The target is a C2H2-type domain-containing protein.

Target sequence: MLVKEIVPTEQVIDILCDVCGRSTKTNFGTNQYGSLSADFGYGSRHDGERYLVHLCEMCFFGTLATMREMHRGEHMFDDDYEAANPDTFGRDYSNREII

Starting binder sequence: NSLEGLNSYILDLIVMVVRMYMKKMGMSEEEAARLISREFARALGVNARELRRVVEEELRRRQ

Here is the predicted structure of the unmutated complex.
Amino acid sequence: MLVKEIVPTEQVIDILCDVCGRSTKTNFGTNQYGSLSADFGYGSRHDGERYLVHLCEMCFFGTLATMREMHRGEHMFDDDYEAANPDTFGRDYSNREII
Amino acid sequence: NSLEGLNSYILDLIVMVVRMYMKKMGMSEEEAARLISREFARALGVNARELRRVVEEELRRRQ
């Protein structure tokens, strides 16, 4: 004989952008977002501080493009400068399961 | 309107980059706005011409 009951569980129901406050929920009911994180340790003036910021796609890609173009603008005339490819800057192609 | 999701944070970032390019490379405001608006429009998936118009308007407003 099966004995069953309904047990409520805590769930994350949404993730809001920490910049603009918009929901990161897609038309499929899932959340799509970027993040900025840090975990500062010994030797930092911020030792023991941890940070996690959520960004909607617009804010994330706007921030990423800013980093790329600032780096390019600071280094464009350096003799050893190699321009970051806009399509790959900040991309992580690593895949632990498919090497 | 193809600029859905554009906000003051993103616009401030774009203006900062435009001004840095003007200072570091001697670009005119028009040249820098054209270049940086194109790079951001590509990154954001928005129309470059519409973004450039908004950026140029904002640069004028800040003068």
């Amino acid at each position: 004989m099966l004995v069953k009951e309904i047990v409520p569980t805590e769930q994350v129901i949404d993730i809001l952008c920490d910049v603009c406050g918009r929901s990161t929920k897609t038309n499929f009911g899932t959340n799509q977002y970027g993040s900025l994180s840090a975990d500062f340790g010994y030797g930092s003036r911020h030792d023991g501080e941890r940070y996690l910021v959520h960004l909607c796609e617009m804010c994330f890609f706007g921030t990423l493009a800013t980093m790329r173009e600032m780096h390019r603008g600071e280094h464009m005339f350096d003799d050893d400068y190699e321009a970051a490819n806009p399509d790959t800057f900040g991309r992580d192609y690593s895949n632990r399961e498919i090497i | 309107n193809s600029l859905e999701g554009l906000n003051s944070y993103i616009l401030d970032l774009i203006v900062m980059v435009v001004r840095m390019y003007m200072k570091k490379m001697g670009m005119s405001e028009e040249e820098a706005a054209r270049l940086i608006s194109r790079e951001f429009a590509r990154a954001l998936g928005v129309n470059a011409r519409e973004l450039r118009r908004v950026v140029e308007e904002e640069l004028r407003r800040r003068q």

All structures and outcomes here are computed predictions, untested by experiment.

## Position 4

The bottom line on tyrosine in place of Glu4: predicted binding was essentially unaffected. This loop position went from grazing the target's Arg22 and Met58 to resting against Arg22. The starting design remained the incumbent, the best so far.

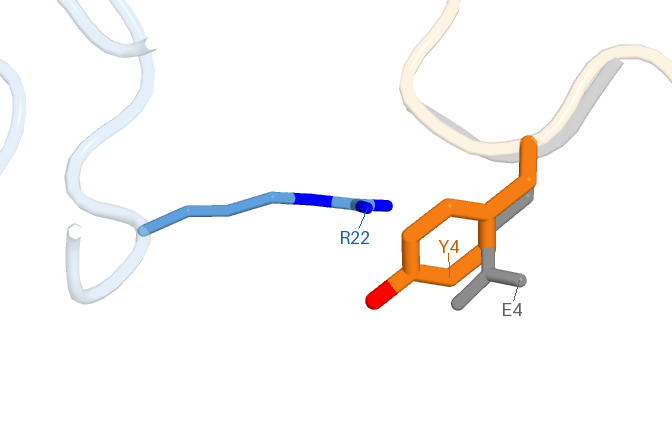
Tyrosine (orange) in place of Glu4 (gray), with target Arg22 (blue). Each close-up shows one of several predicted models, with close polar atoms joined by dashes; the description keeps to bonds found in a majority of the models.

## Position 16

Tryptophan in place of Met16 made little difference to predicted complex formation. The larger side chain in the first helix lay against target Thr66 and Met70, which methionine had only brushed, but the added contact earned it no place in the incumbent.

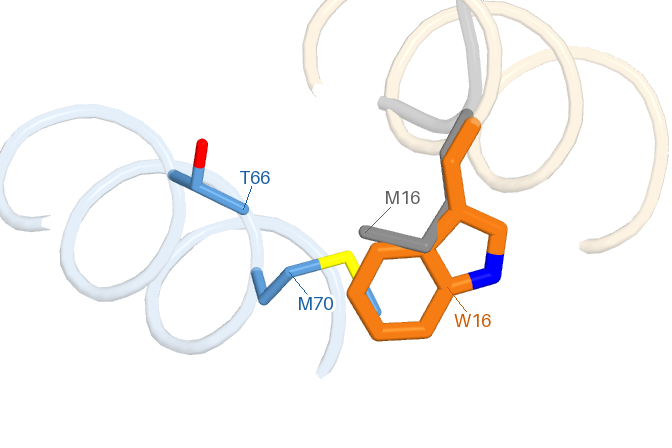
Tryptophan in place of Met16, with target Thr66 and Met70.

## Positions 21 and 40

Asparagine in place of Tyr21, with isoleucine in place of Phe40, weakened predicted binding. Tyr21 had hydrogen-bonded to target Glu69 and touched Gly73, while Phe40 had covered Gly62, Ala65 and Thr66. Each helix lost an aromatic ring, but the variant could not be placed reliably, and neither substitution can be blamed alone.

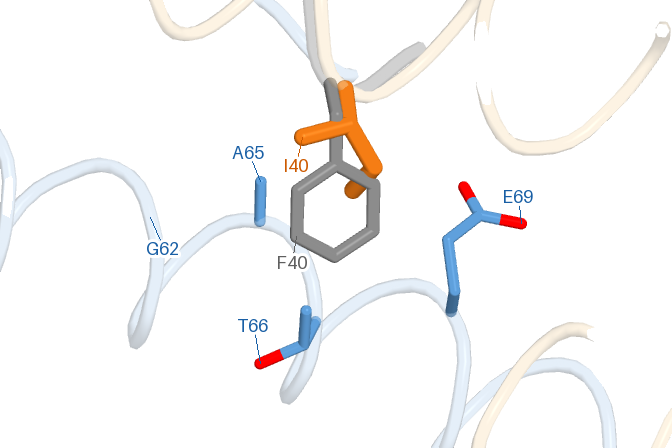
Isoleucine in place of Phe40, with target Gly62, Ala65, Thr66 and Glu69.

## Position 44

Once glutamate was introduced in place of Leu44, the design became a far weaker binder in the prediction. Leucine, in the second helix, had sat against target Met58 and Phe61. No dependable binding arrangement emerged, probably because burying a charge on this greasy patch is costly.

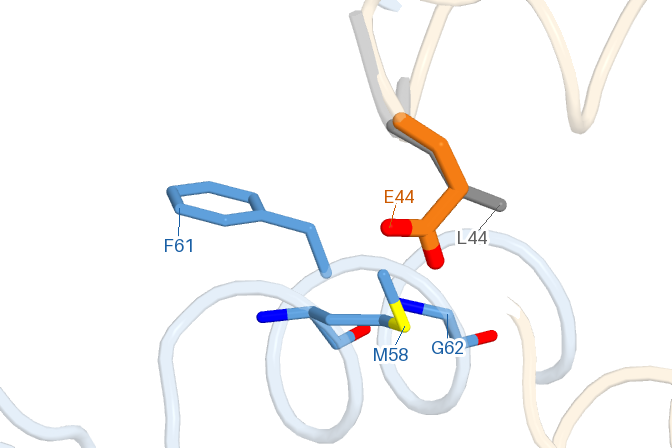
Glutamate in place of Leu44, with target Met58, Phe61 and Gly62.

## Position 43

The binder was given phenylalanine in place of Ala43, and its predicted grip tightened. Alanine had scarcely reached target Phe61 and Ala65. The ring nestled among Leu64, Ala65, Arg68, Pro86 and Phe89, apparently filling a vacant, largely hydrophobic pocket. Although the binder's Val17 lost contact with target Thr66 and Met70, this variant became the incumbent.

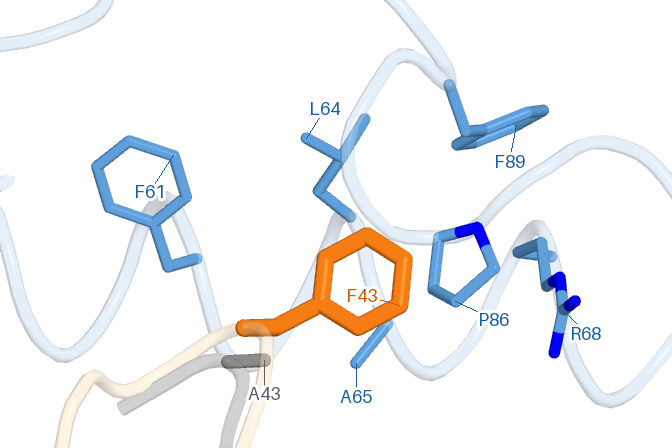
Phenylalanine in place of Ala43, with target Phe61, Leu64, Ala65, Arg68, Pro86 and Phe89.

## Position 21

The verdict on histidine in place of Tyr21 was poorer predicted binding. Tyrosine had hydrogen-bonded to target Glu69 and the Gly73 backbone, and leaned on Gly73 and Met76. The smaller, more polar ring only skimmed Glu69, giving up packing and hydrogen bonds together.

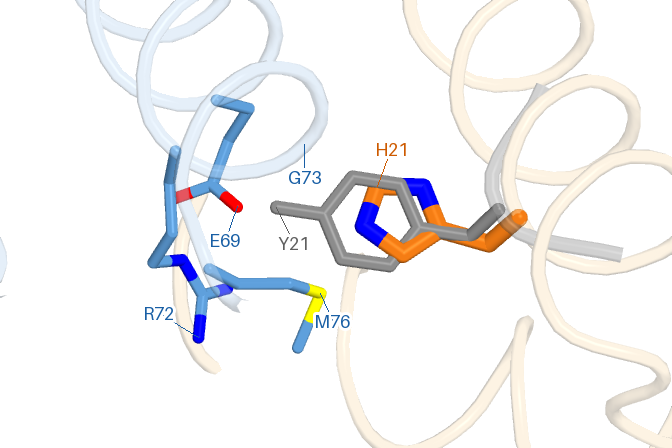
Histidine in place of Tyr21, with target Glu69, Arg72, Gly73 and Met76.

## Position 13

Phenylalanine in place of Leu13 brought a large loss in predicted complex formation. Leucine had rested on target Thr66, and the variant's position on the target was uncertain. A rigid ring may be too bulky for this spot on the first helix.

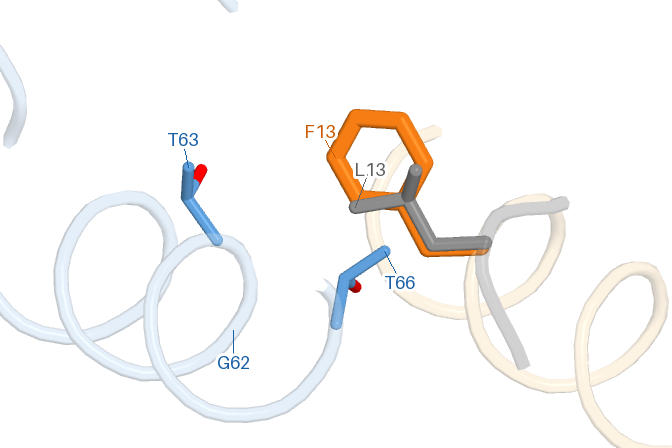
Phenylalanine in place of Leu13, with target Gly62, Thr63 and Thr66.

## Position 42

Glutamate in place of Arg42 left predicted binding about the same. Reversing the charge removed a salt bridge to target Asp87 while keeping contact with Pro86. The bridge seemed to contribute little, as is common where water competes for charged groups. The incumbent stayed.

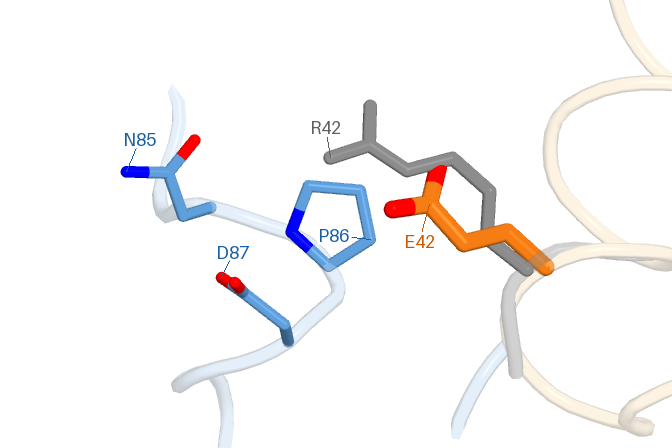
Glutamate in place of Arg42, with target Asn85, Pro86 and Asp87.

## Position 9

With arginine in place of Tyr9, the design became a much weaker predicted binder. Tyrosine had done two jobs from the first helix, covering target Val19 and Cys59 and hydrogen-bonding to Thr63. The variant had no trustworthy placement, and a flexible, charged side chain is probably a poor cover for that nonpolar surface.

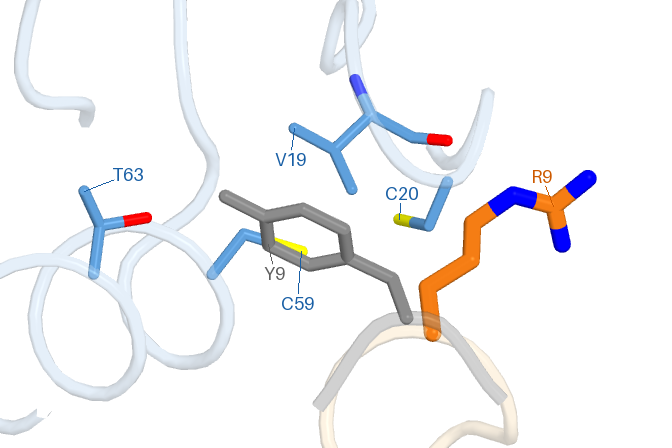
Arginine in place of Tyr9, with target Val19, Cys20, Cys59 and Thr63.

## Positions 21 and 25

The binder received phenylalanine in place of Tyr21 and leucine in place of Met25. Its predicted grip stayed much as it was. Phenylalanine gave up the hydrogen bonds but lay along target Arg72, Gly73 and Met76, while leucine, in the loop, added Met76 to the existing Phe77 contact. Neither was kept.

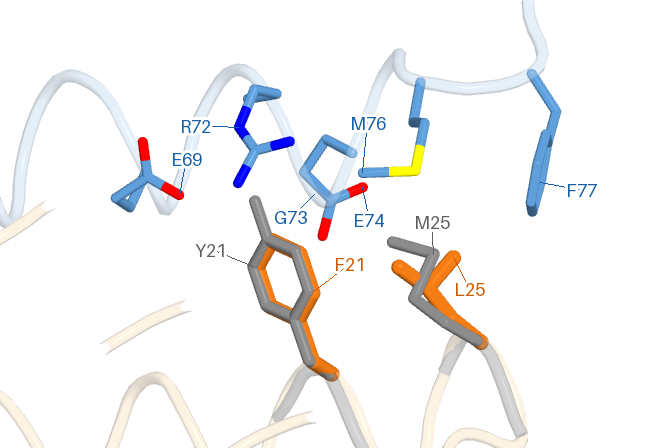
Phenylalanine and leucine in place of Tyr21 and Met25, with target Glu69, Arg72, Gly73, Glu74, Met76 and Phe77.

## Position 39

For phenylalanine in place of Glu39, the bottom line was far poorer predicted binding. Glutamate had formed a salt bridge with target Arg68, despite lying near the like-charged Glu69. The variant could not be positioned with confidence. Losing the bridge, crowding a charged patch with a ring, or both could be responsible.

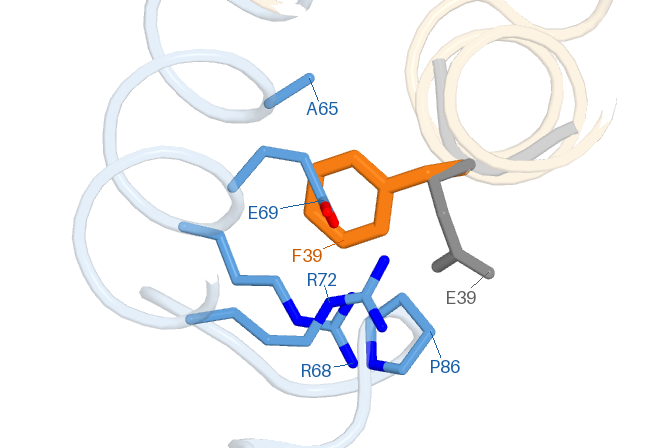
Phenylalanine in place of Glu39, laid onto the earlier design's pose, with target Ala65, Arg68, Glu69, Arg72 and Pro86.

## Position 6

Isoleucine in place of Leu6 had little consequence for predicted complex formation. A glancing contact between this binder loop and target Met58 became closer, and the binder's Val17 regained target Met70, but that was too little to displace the incumbent.

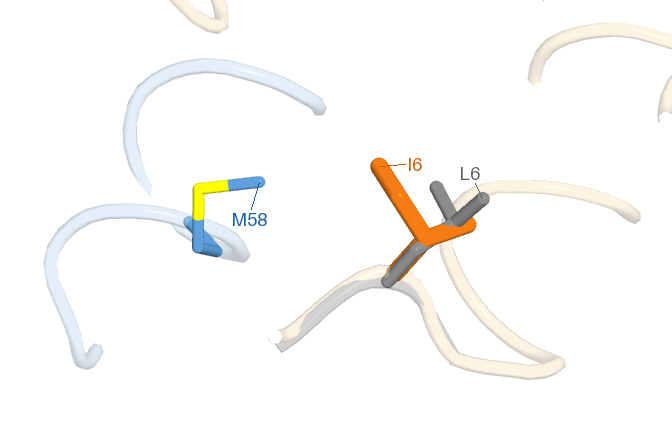
Isoleucine in place of Leu6, with target Met58.

## Position 17

Glutamate in place of Val17 weakened predicted binding. Valine had only lightly touched target Thr66, Glu69 and Met70, whereas glutamate pressed against Glu69. Repulsion between the acids may have disturbed the first helix: the binder's Met20 lost target Met70, and its Tyr21 lost packing on Gly73 and a hydrogen bond to the Glu69 backbone.

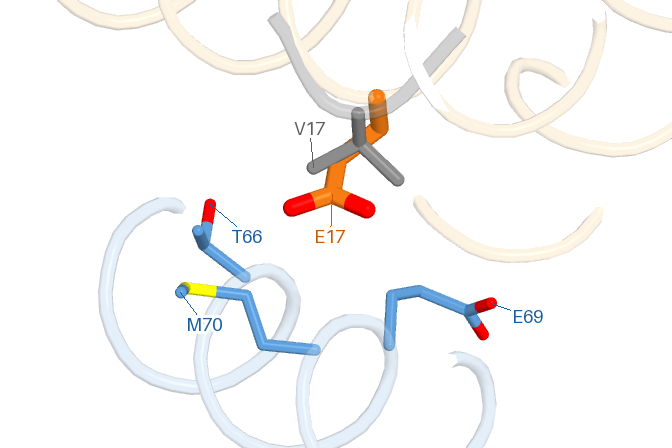
Glutamate in place of Val17, with target Thr66, Glu69 and Met70.

## Position 42 again

Once glutamine stood in place of Arg42, the binder was predicted to be neither clearly tighter nor weaker. It kept contact with target Pro86 and traded the Asp87 salt bridge for a hydrogen bond. Charge again seemed unimportant here, and arginine stayed.

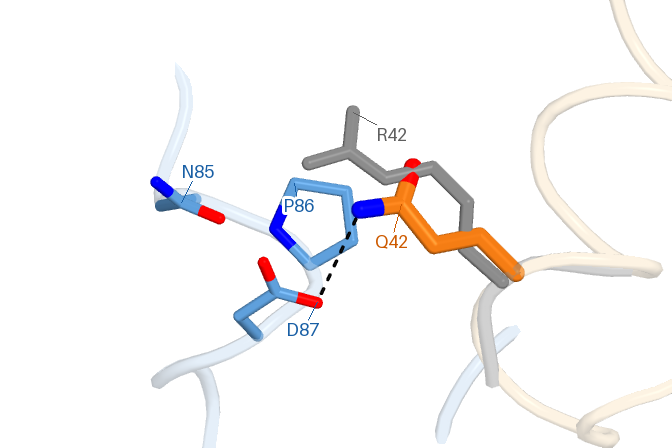
Glutamine in place of Arg42, with target Asn85, Pro86 and Asp87.

## Position 40

The binder was altered with histidine in place of Phe40, which tightened its predicted grip. Histidine preserved the packing against target Ala65 and Thr66 and added a hydrogen bond to Thr66, while the binder's Leu44 picked up the vacated Gly62 contact. A ring with a polar edge plausibly suits threonine's hydroxyl. This variant, which retained Phe43, became the incumbent.

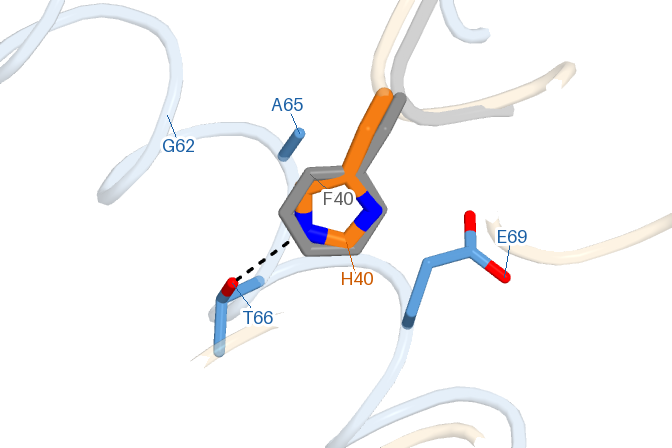
Histidine in place of Phe40, with target Gly62, Ala65, Thr66 and Glu69.

## Positions 10 and 17

The verdict on valine in place of Ile10, with tyrosine in place of Val17, was much poorer predicted binding. The original residues had contacted target Met58 and Met70, respectively, and the variant yielded no reliable arrangement. Shortening one side chain could have left a gap and enlarging the other could have caused crowding, but the effects cannot be separated.

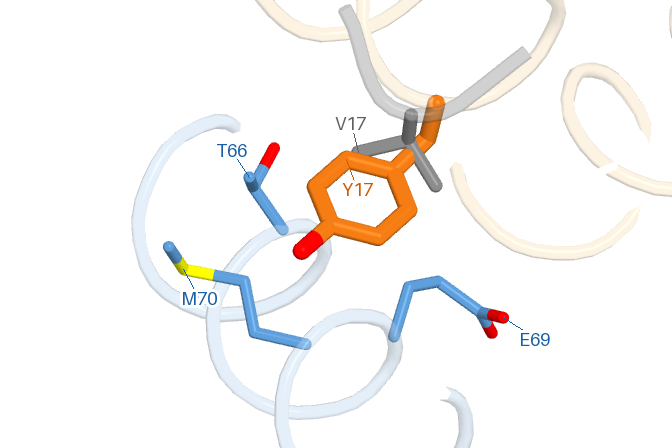
Tyrosine in place of Val17, with target Thr66, Glu69 and Met70.

## Positions 7 and 35

Alanine in place of Asn7, with tryptophan in place of Leu35, caused a large loss in predicted complex formation. Position 7 stayed in faint contact with target Cys20 and Cys59. Position 35 went from brushing target Arg72 to hydrogen-bonding with Glu69. The binder's Ile10 shifted from target Met58 to Gly62, and its Tyr21 lost the bond to the Gly73 backbone. These modest changes do not readily explain so large a drop.

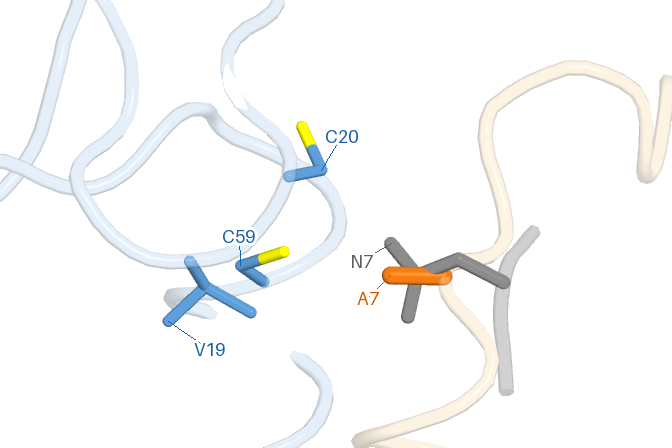
Alanine in place of Asn7, with target Val19, Cys20 and Cys59.

## Position 21 again

Phenylalanine in place of Tyr21, this time alone, left predicted binding essentially unchanged. Hydrogen bonds to target Glu69, Arg72 and Gly73 vanished, but the ring rested on Arg72 and Gly73. Given histidine's poorer showing, packing by a six-membered ring seems to matter more than the hydroxyl. The incumbent kept tyrosine.

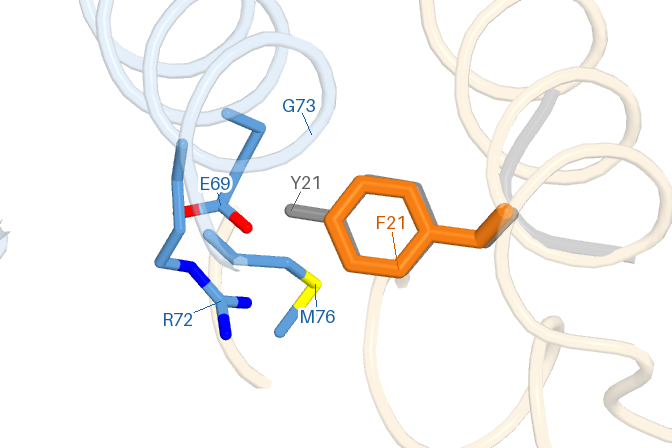
Phenylalanine in place of Tyr21, with target Glu69, Arg72, Gly73 and Met76.

## Positions 25 and 44

With proline in place of Met25 and methionine in place of Leu44, the design became a tighter predicted binder. Proline kept only the contact with target Phe77. The neighboring Lys24 took over Gly73 and Met76, giving up its salt bridge to target Glu74 and gaining a hydrogen bond to the Gly73 backbone. Methionine covered target Met58, Phe61 and Gly62, as leucine had. A reshaped loop or a better hydrophobic fit could explain the gain, so neither substitution gets sole credit. Both were kept.

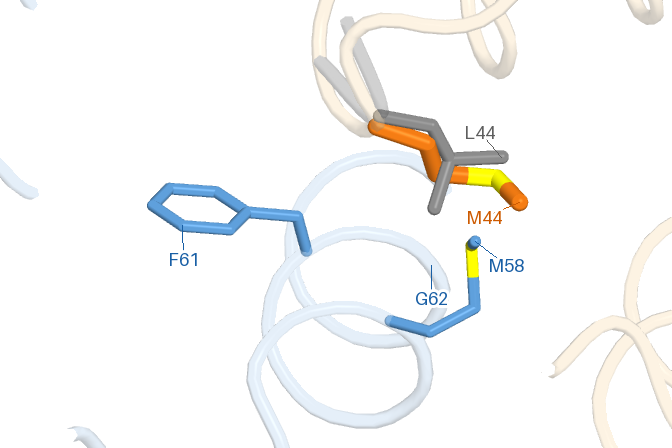
Methionine in place of Leu44, with target Met58, Phe61 and Gly62.

## What this target wants

That last variant was the best overall. Carrying Pro25, His40, Phe43 and Met44, it had a confidently modelled interface and was predicted to bind far better than the starting design.

Final binder sequence: NSLEGLNSYILDLIVMVVRMYMKKPGMSEEEAARLISREHARFMGVNARELRRVVEEELRRRQ

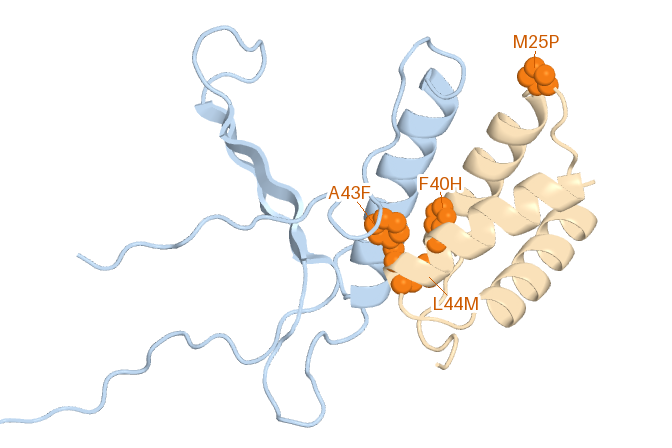
The final complex, with the target pale blue, the binder pale orange and side chains that differ from the start as orange spheres.

On the binder's second helix, the predictions favor an aromatic ring at 43 for the pocket by target Phe61, Leu64 and Phe89, and a hydrophobic side chain at 44 over Met58. They also favor histidine at 40, bonding to target Thr66, and glutamate at 39, facing Arg68.

On the first helix, they favor tyrosine at 9, leucine at 13, a small nonpolar residue at 17, and tyrosine or phenylalanine at 21. Proline at 25 has support only alongside methionine at 44.

Binder position 42 tolerated either charge or none, and extra packing at 4, 6 or 16 brought no clear predicted benefit. The substitutions to avoid are those that put charge on nonpolar patches (9 and 44), an acid beside target Glu69 (17), a bulky ring at 13 or 39, or a smaller polar side chain at 21.